# Nanobody substitutions against a Flavobacteriaceae PAS domain protein

The target is a PAS domain S-box-containing protein from Flavobacteriaceae, possibly one domain of it: MSEMKLYDKAAERFYRSKPLNCFPLLSHDFTCNYFDAFCEHFSDSSDLWQLSQVNNWDGFTERDKNSIKENLVVIVTDMNLKIVFASSNISDLTGYKKNEVIGRKPSMFQGSETSESVKNRIRTAVGQGRSFEETLINYKKNGSPYTCSIKGKPLFDKKGELVNFIAYERAVA

The starting nanobody, numbered sequentially along the chain, is: QVQLQESGGGLVQAGGSLRLSCAASGSVSDFSGMGWYRQAPGKQREFVAISDGPFLDYAGSVKGRFTISRDNAKNTVYLQMNSLEPEDTAVYYCNVRANLKRYWGQGTQVTVSA

Here is the predicted structure of the unmutated complex.
């Protein structure tokens, strides 16, 4: 897989080292769809683990590793808040495929009804390297609003440098 | 800046319990993450547990035996360690996050005898 939009150092290394998906691009029936969904979860978990190794993350826990299995949308950004990883189920949440969000900022999901006070709290937490939990109105690719629950935290490397932010998202009623 | 006061370590027989405490103070009043790491002799420091806003996580080797809790009013994190095993012997370090930095305590020794 080649993504010309992925210019971040970690993202480039990550995608170049990505292992092959466990099922080729052949499509047959709903059994293949079932298998494709399973392979996407495995590939996302492998990609996230590889990203953790490339960035030398400290405190990347088993709960973090298992978040994809719990059907959470996982987004990782660099220090400029550009998305360097998104789990494949982001398309179910947002309507964007993951290759459409890589290199862009999470503000791409916001819109006219997204609360300014919530945006300010998230901005403040990110600027201070703090974790946060918020609920806000986001917008799908087709423009439809949805209520999004977001939990985010900073990721430090083993030298103590802040290197990434990770967020876990889901739609709520 | 940030000062960390650790307590609660000591010697205990296998199967016993200890409760570690770490009080954080200083010029920073908002600590987003507080947790514990440990380092056994000759080994690298490893993650034990963290309480960081909505996140509460444990290392697999201690899950079910250790419980982390916080008192945010006192900026204090606790680690209740039950069913201790000799493999839990290590220096336990408090770790807190504030102002884009991580701060470490001096460590408290936990020794679990067979």

Every structure and binding outcome here comes from computation, and none is measured.

## CDR3 and CDR2 contacts

Mutant 1, R97L, is predicted to perform on a par with the template (the best design so far, here the starting one). Arg97 in the binder's CDR3 rests against target Phe156, and leucine keeps that contact, which suggests that the positive charge is dispensable. Elsewhere, binder Asp57 loses its salt bridge to target Lys153. The template keeps Arg97.

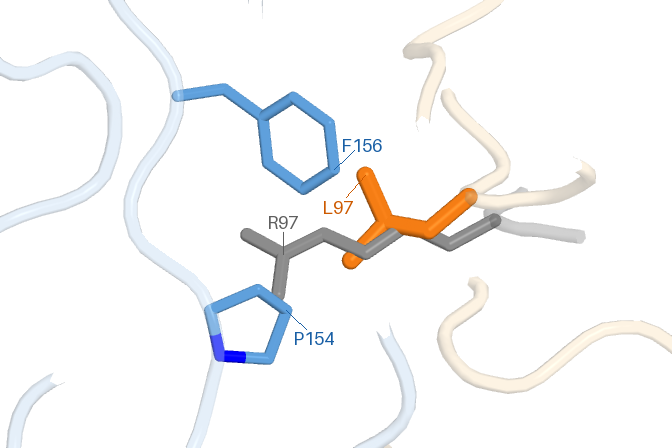
R97L beside target Pro154 and Phe156, with the old side chain in gray, the new one in orange and the target's residues in blue. Here and below, any dashes link polar atoms that lie close in one sampled model; the text goes by what most predictions agree on, which may be fewer bonds.

What F55Q does in mutant 2 is weaken predicted binding sharply. In the template, the CDR2 ring of Phe55 lies against target Ser131, Lys151, Gly152, Lys153 and Tyr168. Glycine leaves room for a ring, and the lysine stems and tyrosine offer nonpolar surface. The mutant has no reliable pose, plausibly because a flexible, polar glutamine covers this patch poorly.

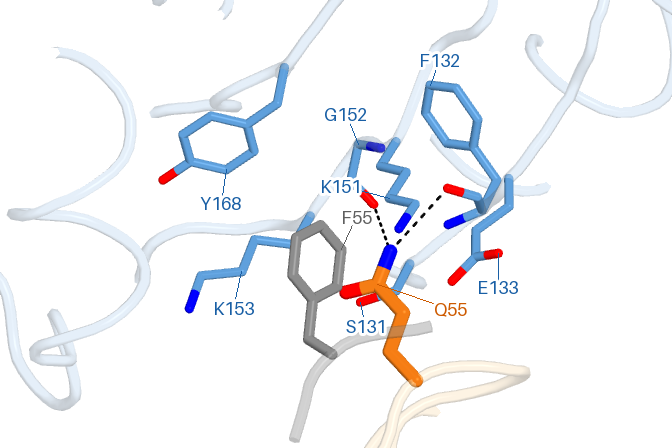
F55Q with target Ser131, Phe132, Glu133, Lys151, Gly152, Lys153 and Tyr168.

In mutant 3, D52L is predicted to leave the nanobody a far poorer binder. Asp52 in CDR2 hydrogen-bonds to target Ser131, which a leucine side chain cannot do. No dependable complex emerges, so it is unclear whether the missing bond or the added nonpolar bulk matters more.

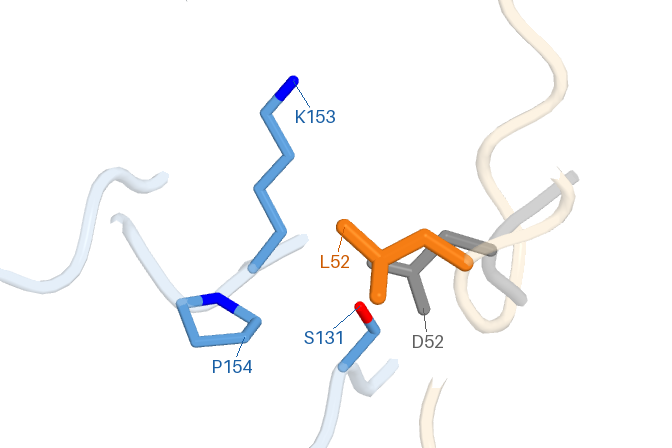
D52L with target Ser131, Lys153 and Pro154.

Mutant 4 combines D30Q, D57Y and L100F, and its affinity is estimated to be lower than the template's. In CDR1, Gln30 trades a salt bridge with target Arg130 for a hydrogen bond and packing. In CDR2, Tyr57 gives up salt bridges to target Arg63 and Lys153 and hydrogen-bonds to Asp64 and Lys153 instead. In CDR3, Phe100 reaches beyond target Gln128 to Gly129, Phe156 and Leu162.

Binder Tyr37 and Arg102 also stop packing on target Asp58 and Phe156, respectively. The lost charge pairs may outweigh the new contacts, but no one substitution can be blamed.

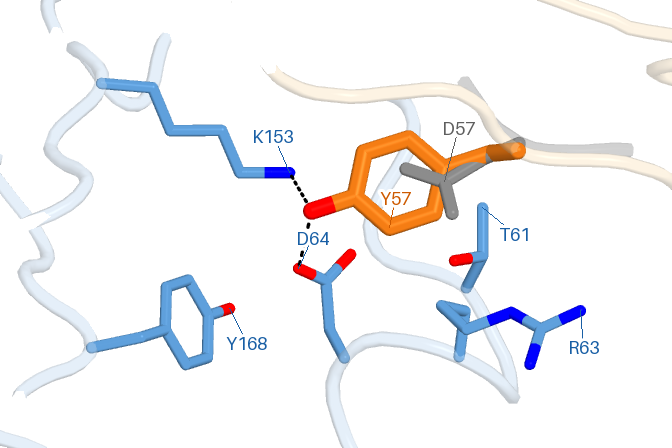
D57Y with target Thr61, Arg63, Asp64, Lys153 and Tyr168.

With F55D, mutant 5's predicted engagement of the target wanes steeply, and the binder cannot be placed with confidence. Aspartate might seem a good partner for target Lys151 and Lys153, but the ring it replaces packs against them without any charge pairing. A short carboxylate probably leaves that surface uncovered and is costly to bury.

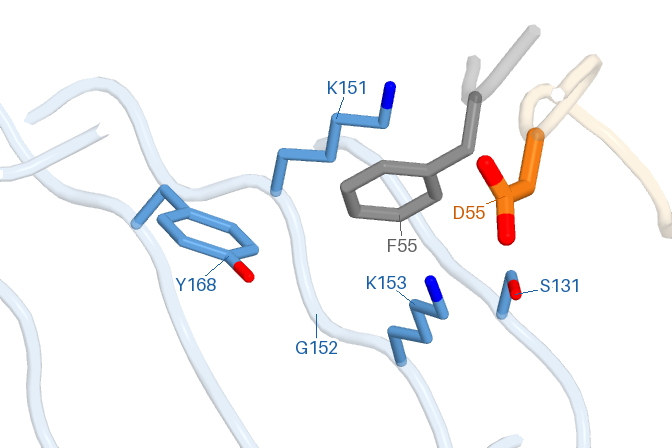
F55D with target Ser131, Lys151, Gly152, Lys153 and Tyr168.

In mutant 6, F55W, the modelled bond with the target is much weaker than in the template, again without a trustworthy pose. Being aromatic is apparently not enough. Taken with glutamine and aspartate, tryptophan suggests that the patch over target Gly152 selects for shape as well as nonpolar character. Phe55 stays.

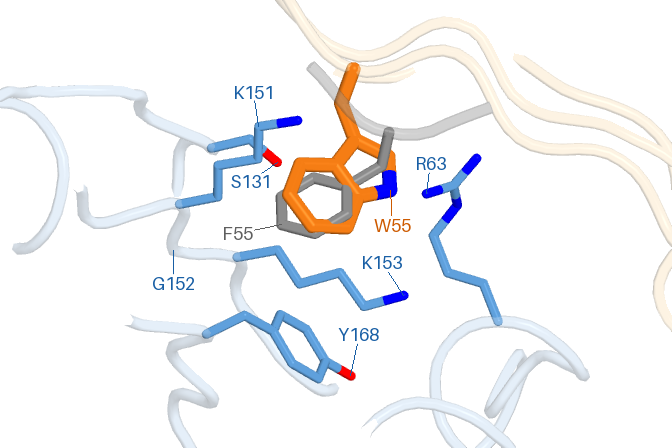
F55W with target Arg63, Ser131, Lys151, Gly152, Lys153 and Tyr168.

## Around target Gln128, Arg130 and Ser131

Mutant 7, L100E, is predicted to perform worse than the template. Binder Leu100 packs on target Gln128, whereas glutamate only grazes Gly127, Gln128, Gly129 and Phe156. None of these offers a positive charge, so the carboxylate likely sacrifices nonpolar packing for nothing in return.

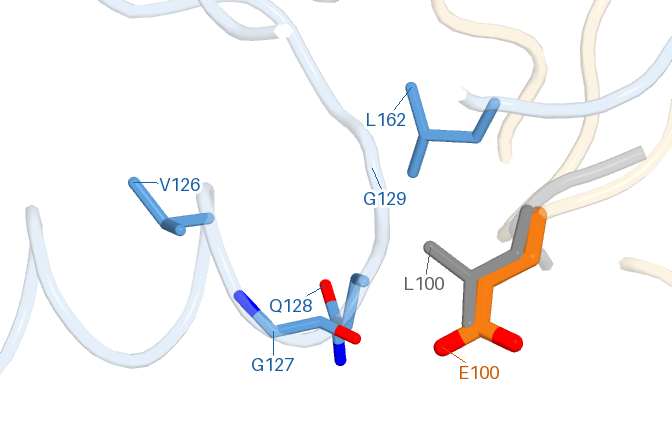
L100E with target Val126, Gly127, Gln128, Gly129 and Leu162.

D30T, in mutant 8, leaves predicted binding about as it is. Threonine merely brushes target Arg130, where Asp30 forms a salt bridge, and the bridge from binder Asp57 to target Lys153 also disappears. Neither pair seems essential in this setting, perhaps because water competes well for surface charges. The template keeps Asp30.

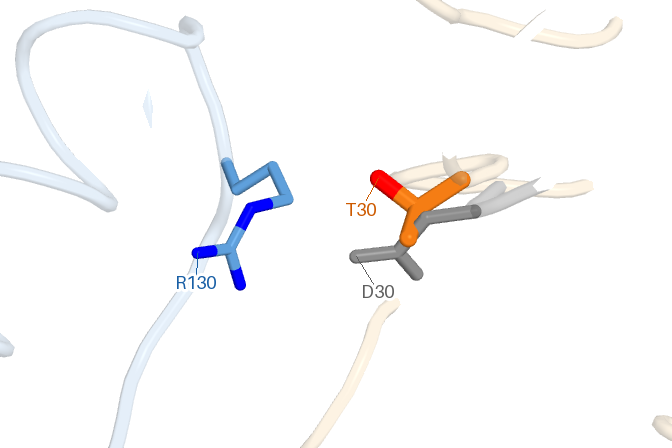
D30T beside target Arg130.

Together, D52R, P54E and D57N are predicted to make mutant 9 a much poorer binder. In the template's CDR2, Asp52 bonds to target Ser131, Pro54 packs along Ser131, Phe132 and Glu133, and Asp57 pairs with Arg63 and Lys153. The substitutions could put an arginine near target Lys153 and a glutamate near Glu133, while removing an attractive charge. Repulsion is plausible, but no credible pose is available to check it.

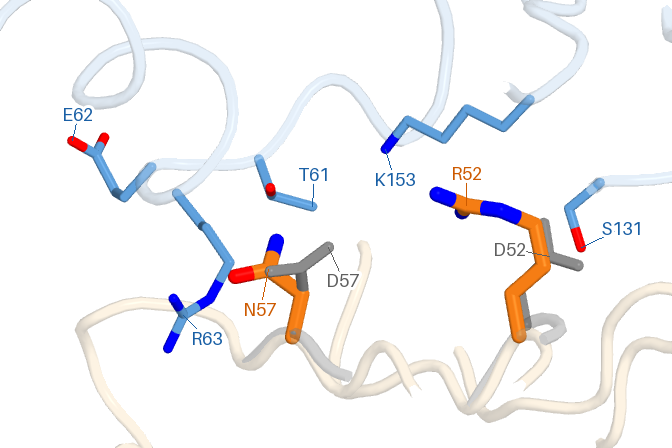
D57N and D52R, with the mutant laid onto the template's pose, near target Thr61, Glu62, Arg63, Ser131 and Lys153.

Mutant 10 carries D30Y, F55A and R97H, and its estimated affinity falls below the template's. The substitutions remove the charge that pairs with target Arg130, strip away the ring over Gly152 and alter the side chain facing Phe156. Its placement is uncertain. The earlier single substitutions make the loss of binder Phe55 the likeliest cause, though this mutant does not isolate it.

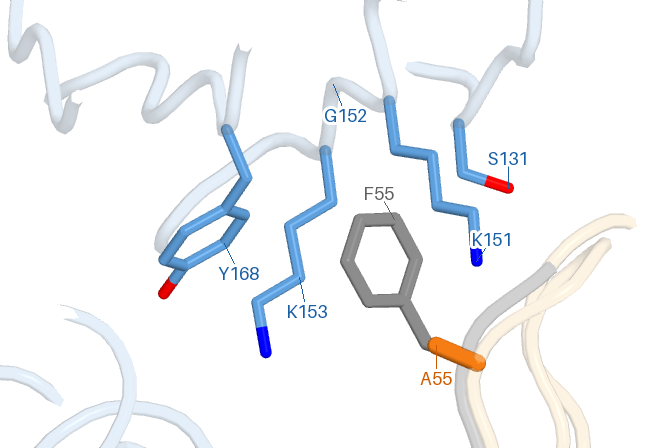
F55A, with the mutant laid onto the template's pose, near target Ser131, Lys151, Gly152, Lys153 and Tyr168.

## CDR2 between target Arg63 and the strands

With L56W, mutant 11's predicted engagement of the target intensifies. Leu56 in CDR2 hardly reaches target Arg63, while tryptophan packs against it. A broad indole ring is a good partner for arginine, which may explain the gain.

Neighbouring binder Asp57 exchanges its salt bridge with Arg63 for a hydrogen bond to that residue's backbone, and no longer sits close to the like charge of target Asp64. Binder Tyr37 loses its packing on target Asp58. This mutant becomes the template.

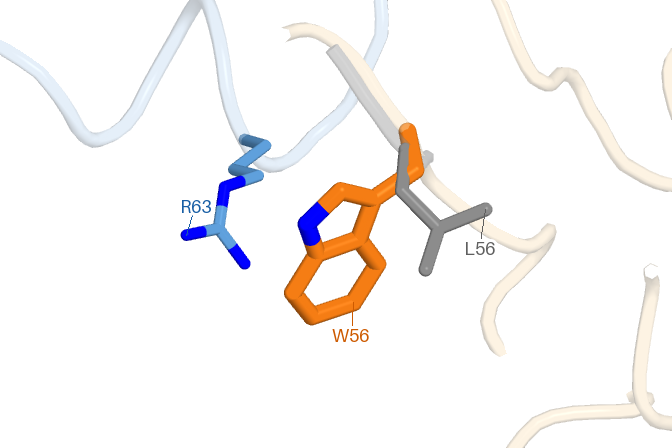
L56W beside target Arg63.

In mutant 12, with D30Q, W56Y and R97I, the computed bond with the target is weaker than in the new template. Gln30 again replaces the salt bridge to target Arg130 with a hydrogen bond and packing, and Ile97 keeps the contact with Phe156. Tyr56, like the original leucine, makes only glancing contact with target Arg63. That fits a need for the larger ring, although the other substitutions may contribute. Trp56 stays.

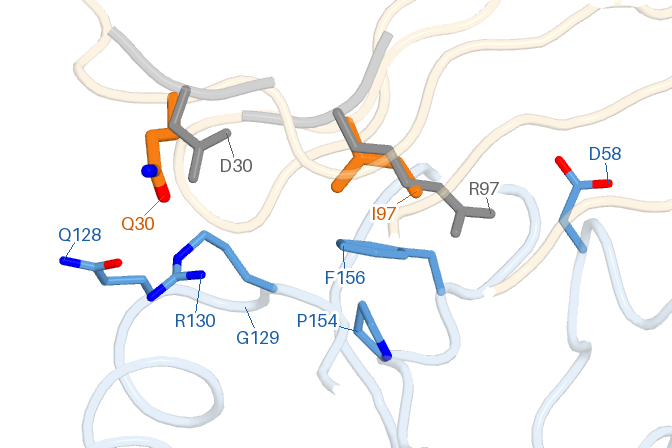
R97I and D30Q with target Asp58, Gln128, Gly129, Arg130, Pro154 and Phe156.

Mutant 13, P54V, is predicted to perform far better than the template. Binder Pro54 packs on target Phe132, Glu133 and Lys151. Valine packs on Ser131 and Phe132 and makes a backbone hydrogen bond to Lys151. Unlike proline, it has a backbone NH and more freedom to turn, which may let CDR2 settle against the target's strands.

Binder Phe55 now also reaches target Arg63, and framework Tyr37 both packs on and hydrogen-bonds to target Asp58. Binder Asp57 loses hydrogen bonds to target Thr61 and the Arg63 backbone, and Arg102 leaves Phe156. Val54 joins the template.

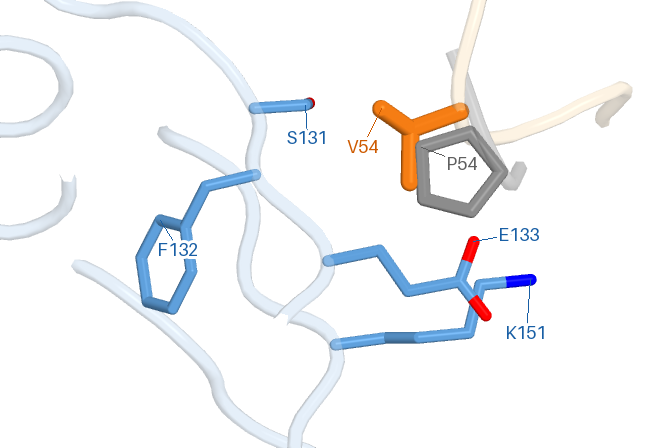
P54V with target Ser131, Phe132, Glu133 and Lys151.

What D52N, D57S and R102S do in mutant 14 is greatly weaken predicted binding, leaving no convincing pose. In the current template, Asp52 bonds to target Ser131, Asp57 bridges to Arg63 and Lys153, and CDR3 Arg102 pairs with Asp58. All the replacements remain polar but are neutral. Charge complementarity therefore seems to matter collectively, though each position's share is unknown.

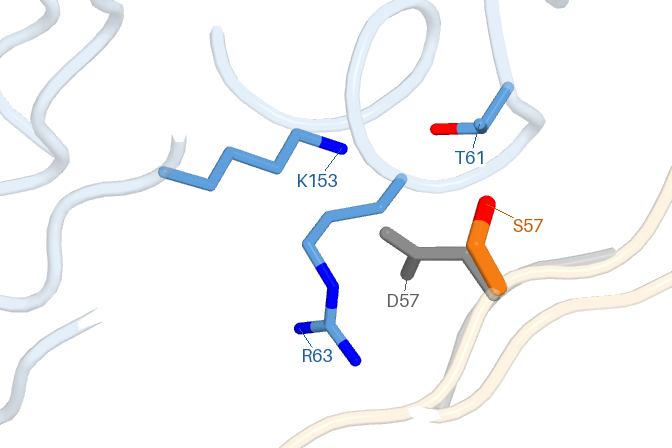
D57S, with the mutant laid onto the template's pose, near target Thr61, Arg63 and Lys153.

## Target residues 127 to 131 and the Phe156 loop

F31Y, G53D and L100F together are predicted to make mutant 15 a better binder. In CDR1, Tyr31 only skims target Arg130, as phenylalanine does. In CDR2, Asp53 forms a salt bridge with Arg130, where glycine has no lasting contact. Phe100 keeps leucine's contacts in this template, target Phe156 and Leu162, and also covers Gly127, Gln128 and Gly129, a glycine-rich stretch open to a flat ring.

Binder Val54 loses its backbone bond to target Lys151 but packs on Lys151 and Glu133, so that bond is apparently not required. The new salt bridge and the ring are both plausible contributors, and neither is isolated. All three substitutions enter the template.

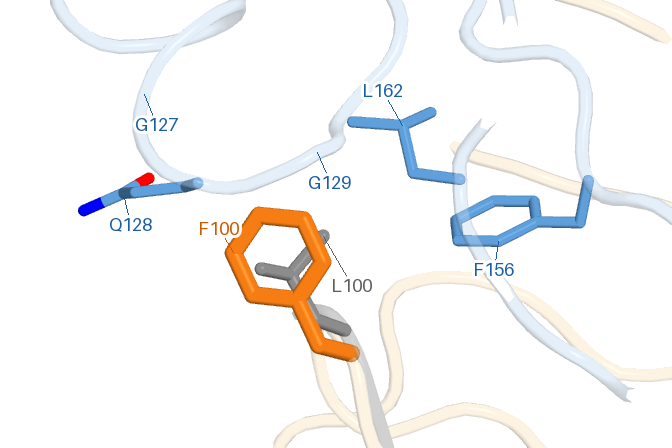
L100F with target Gly127, Gln128, Gly129, Phe156 and Leu162.

Mutant 16 has Y31D, D53G and F100L, and its affinity is estimated to be lower than the template's. Asp31 forms its own salt bridge with target Arg130, but those from binder positions 30 and 53 vanish, along with the packing of Ser32. Leu100 retains only target Gln128. Binder Val54 regains its backbone bond to Lys151 and leaves Glu133.

The result supports keeping Asp53 and Phe100 without separating their effects, and suggests that acids around Arg130 are not interchangeable.

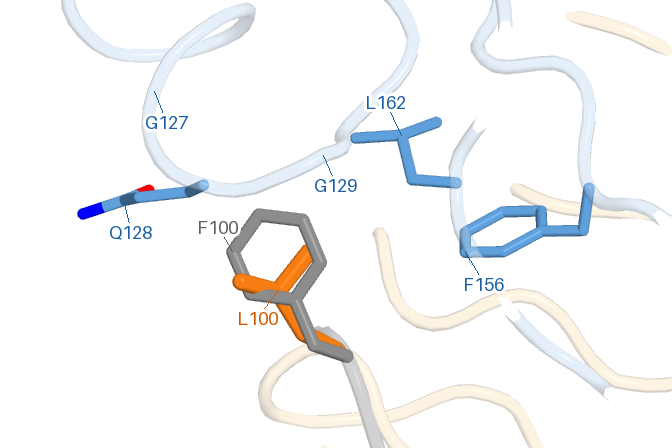
F100L with target Gly127, Gln128, Gly129, Phe156 and Leu162.

With D52G, mutant 17's predicted engagement of the target wanes. The hydrogen bond to target Ser131 is gone, glycine makes no stable contact, and binder Phe100 slips off target Phe156. Since both glycine and, in an earlier template, leucine do worse, aspartate's polar contact probably matters and may help hold CDR2 in position.

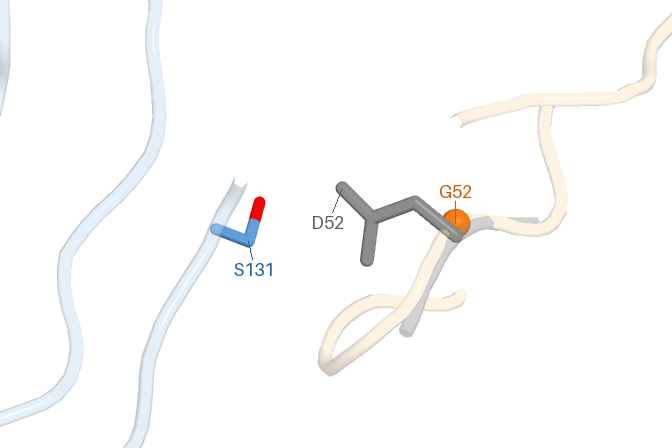
D52G beside target Ser131.

In mutant 18, with D53L, V54I and R102K, the modelled bond with the target is far weaker than in the template. Leu53 forfeits the salt bridge to target Arg130, and binder Asp30 and Ser32 lose their hold on it too. Ile54 touches the same residues as valine. Lys102 keeps the bridge to target Asp58, adds packing on Asp58 and Phe156, and exchanges a hydrogen bond to the Lys158 backbone for bonds to the backbones of Asp157 and Gly160.

Binder Tyr31 gains contacts with target Arg130 and Ser131, and Asp57 with Thr61, while Phe55 leaves Arg63. The lost charge pairing at Arg130 is a reasonable suspect, but the contacts do not fully explain so large a drop. The template is unchanged.

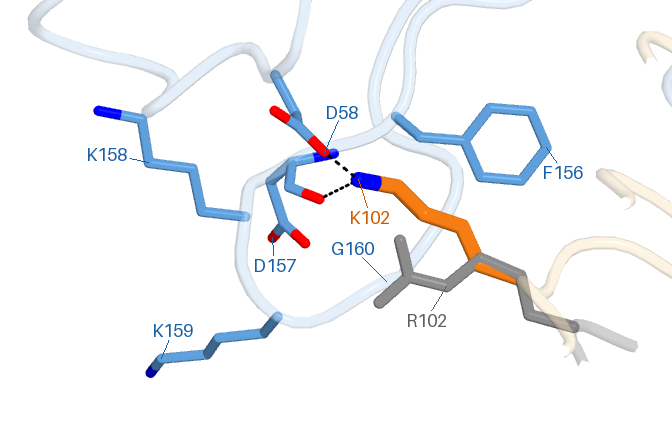
R102K with target Asp58, Phe156, Asp157, Lys158, Lys159 and Gly160.

## What this target wants from a binder

The best design is mutant 15, carrying F31Y, G53D, P54V, L56W and L100F. It has a confidently modelled interface and is predicted to bind far better than the starting nanobody.

Its sequence is: QVQLQESGGGLVQAGGSLRLSCAASGSVSDYSGMGWYRQAPGKQREFVAISDDVFWDYAGSVKGRFTISRDNAKNTVYLQMNSLEPEDTAVYYCNVRANFKRYWGQGTQVTVSA

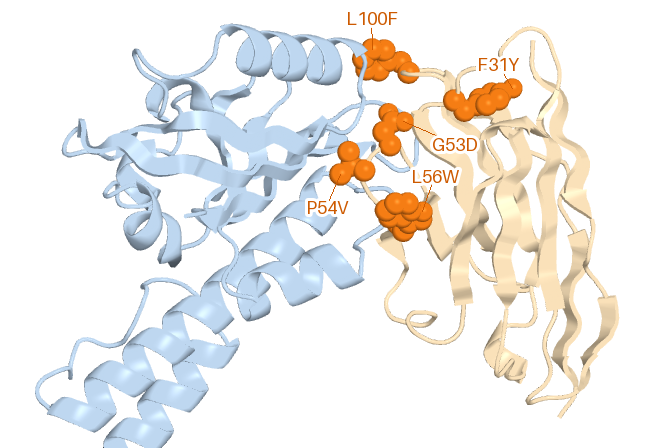
The whole final complex, with the target in pale blue, the binder in pale orange and the side chains that differ from the start as orange spheres.

The predictions favor a closely fitted CDR2. They call for phenylalanine at binder position 55, over target Gly152 and its neighbours, and aspartate at 52 for target Ser131. Valine at 54, along the target's strands, gives the largest single gain. Tryptophan at 56 is also favored, although its packing on target Arg63 is not a clear feature of the final complex.

Around this core, the predictions favor complementary charges: binder Asp53 and Asp30 for target Arg130, Asp57 for Arg63 and Lys153, and Arg102 for Asp58, which framework Tyr37 also holds. They favor a nonpolar side chain at 100, with phenylalanine spanning target Gly127 to Gly129, Phe156 and Leu162. The support for these charges and for Phe100 comes from combined substitutions. In the starting design, position 97 tolerates leucine and position 30 tolerates threonine.

The changes to avoid, by these predictions, are a polar or oversized side chain at binder position 55, loss of the aspartate at 52, a return to proline at 54, an acid at 100 and removal of several charge pairs at once.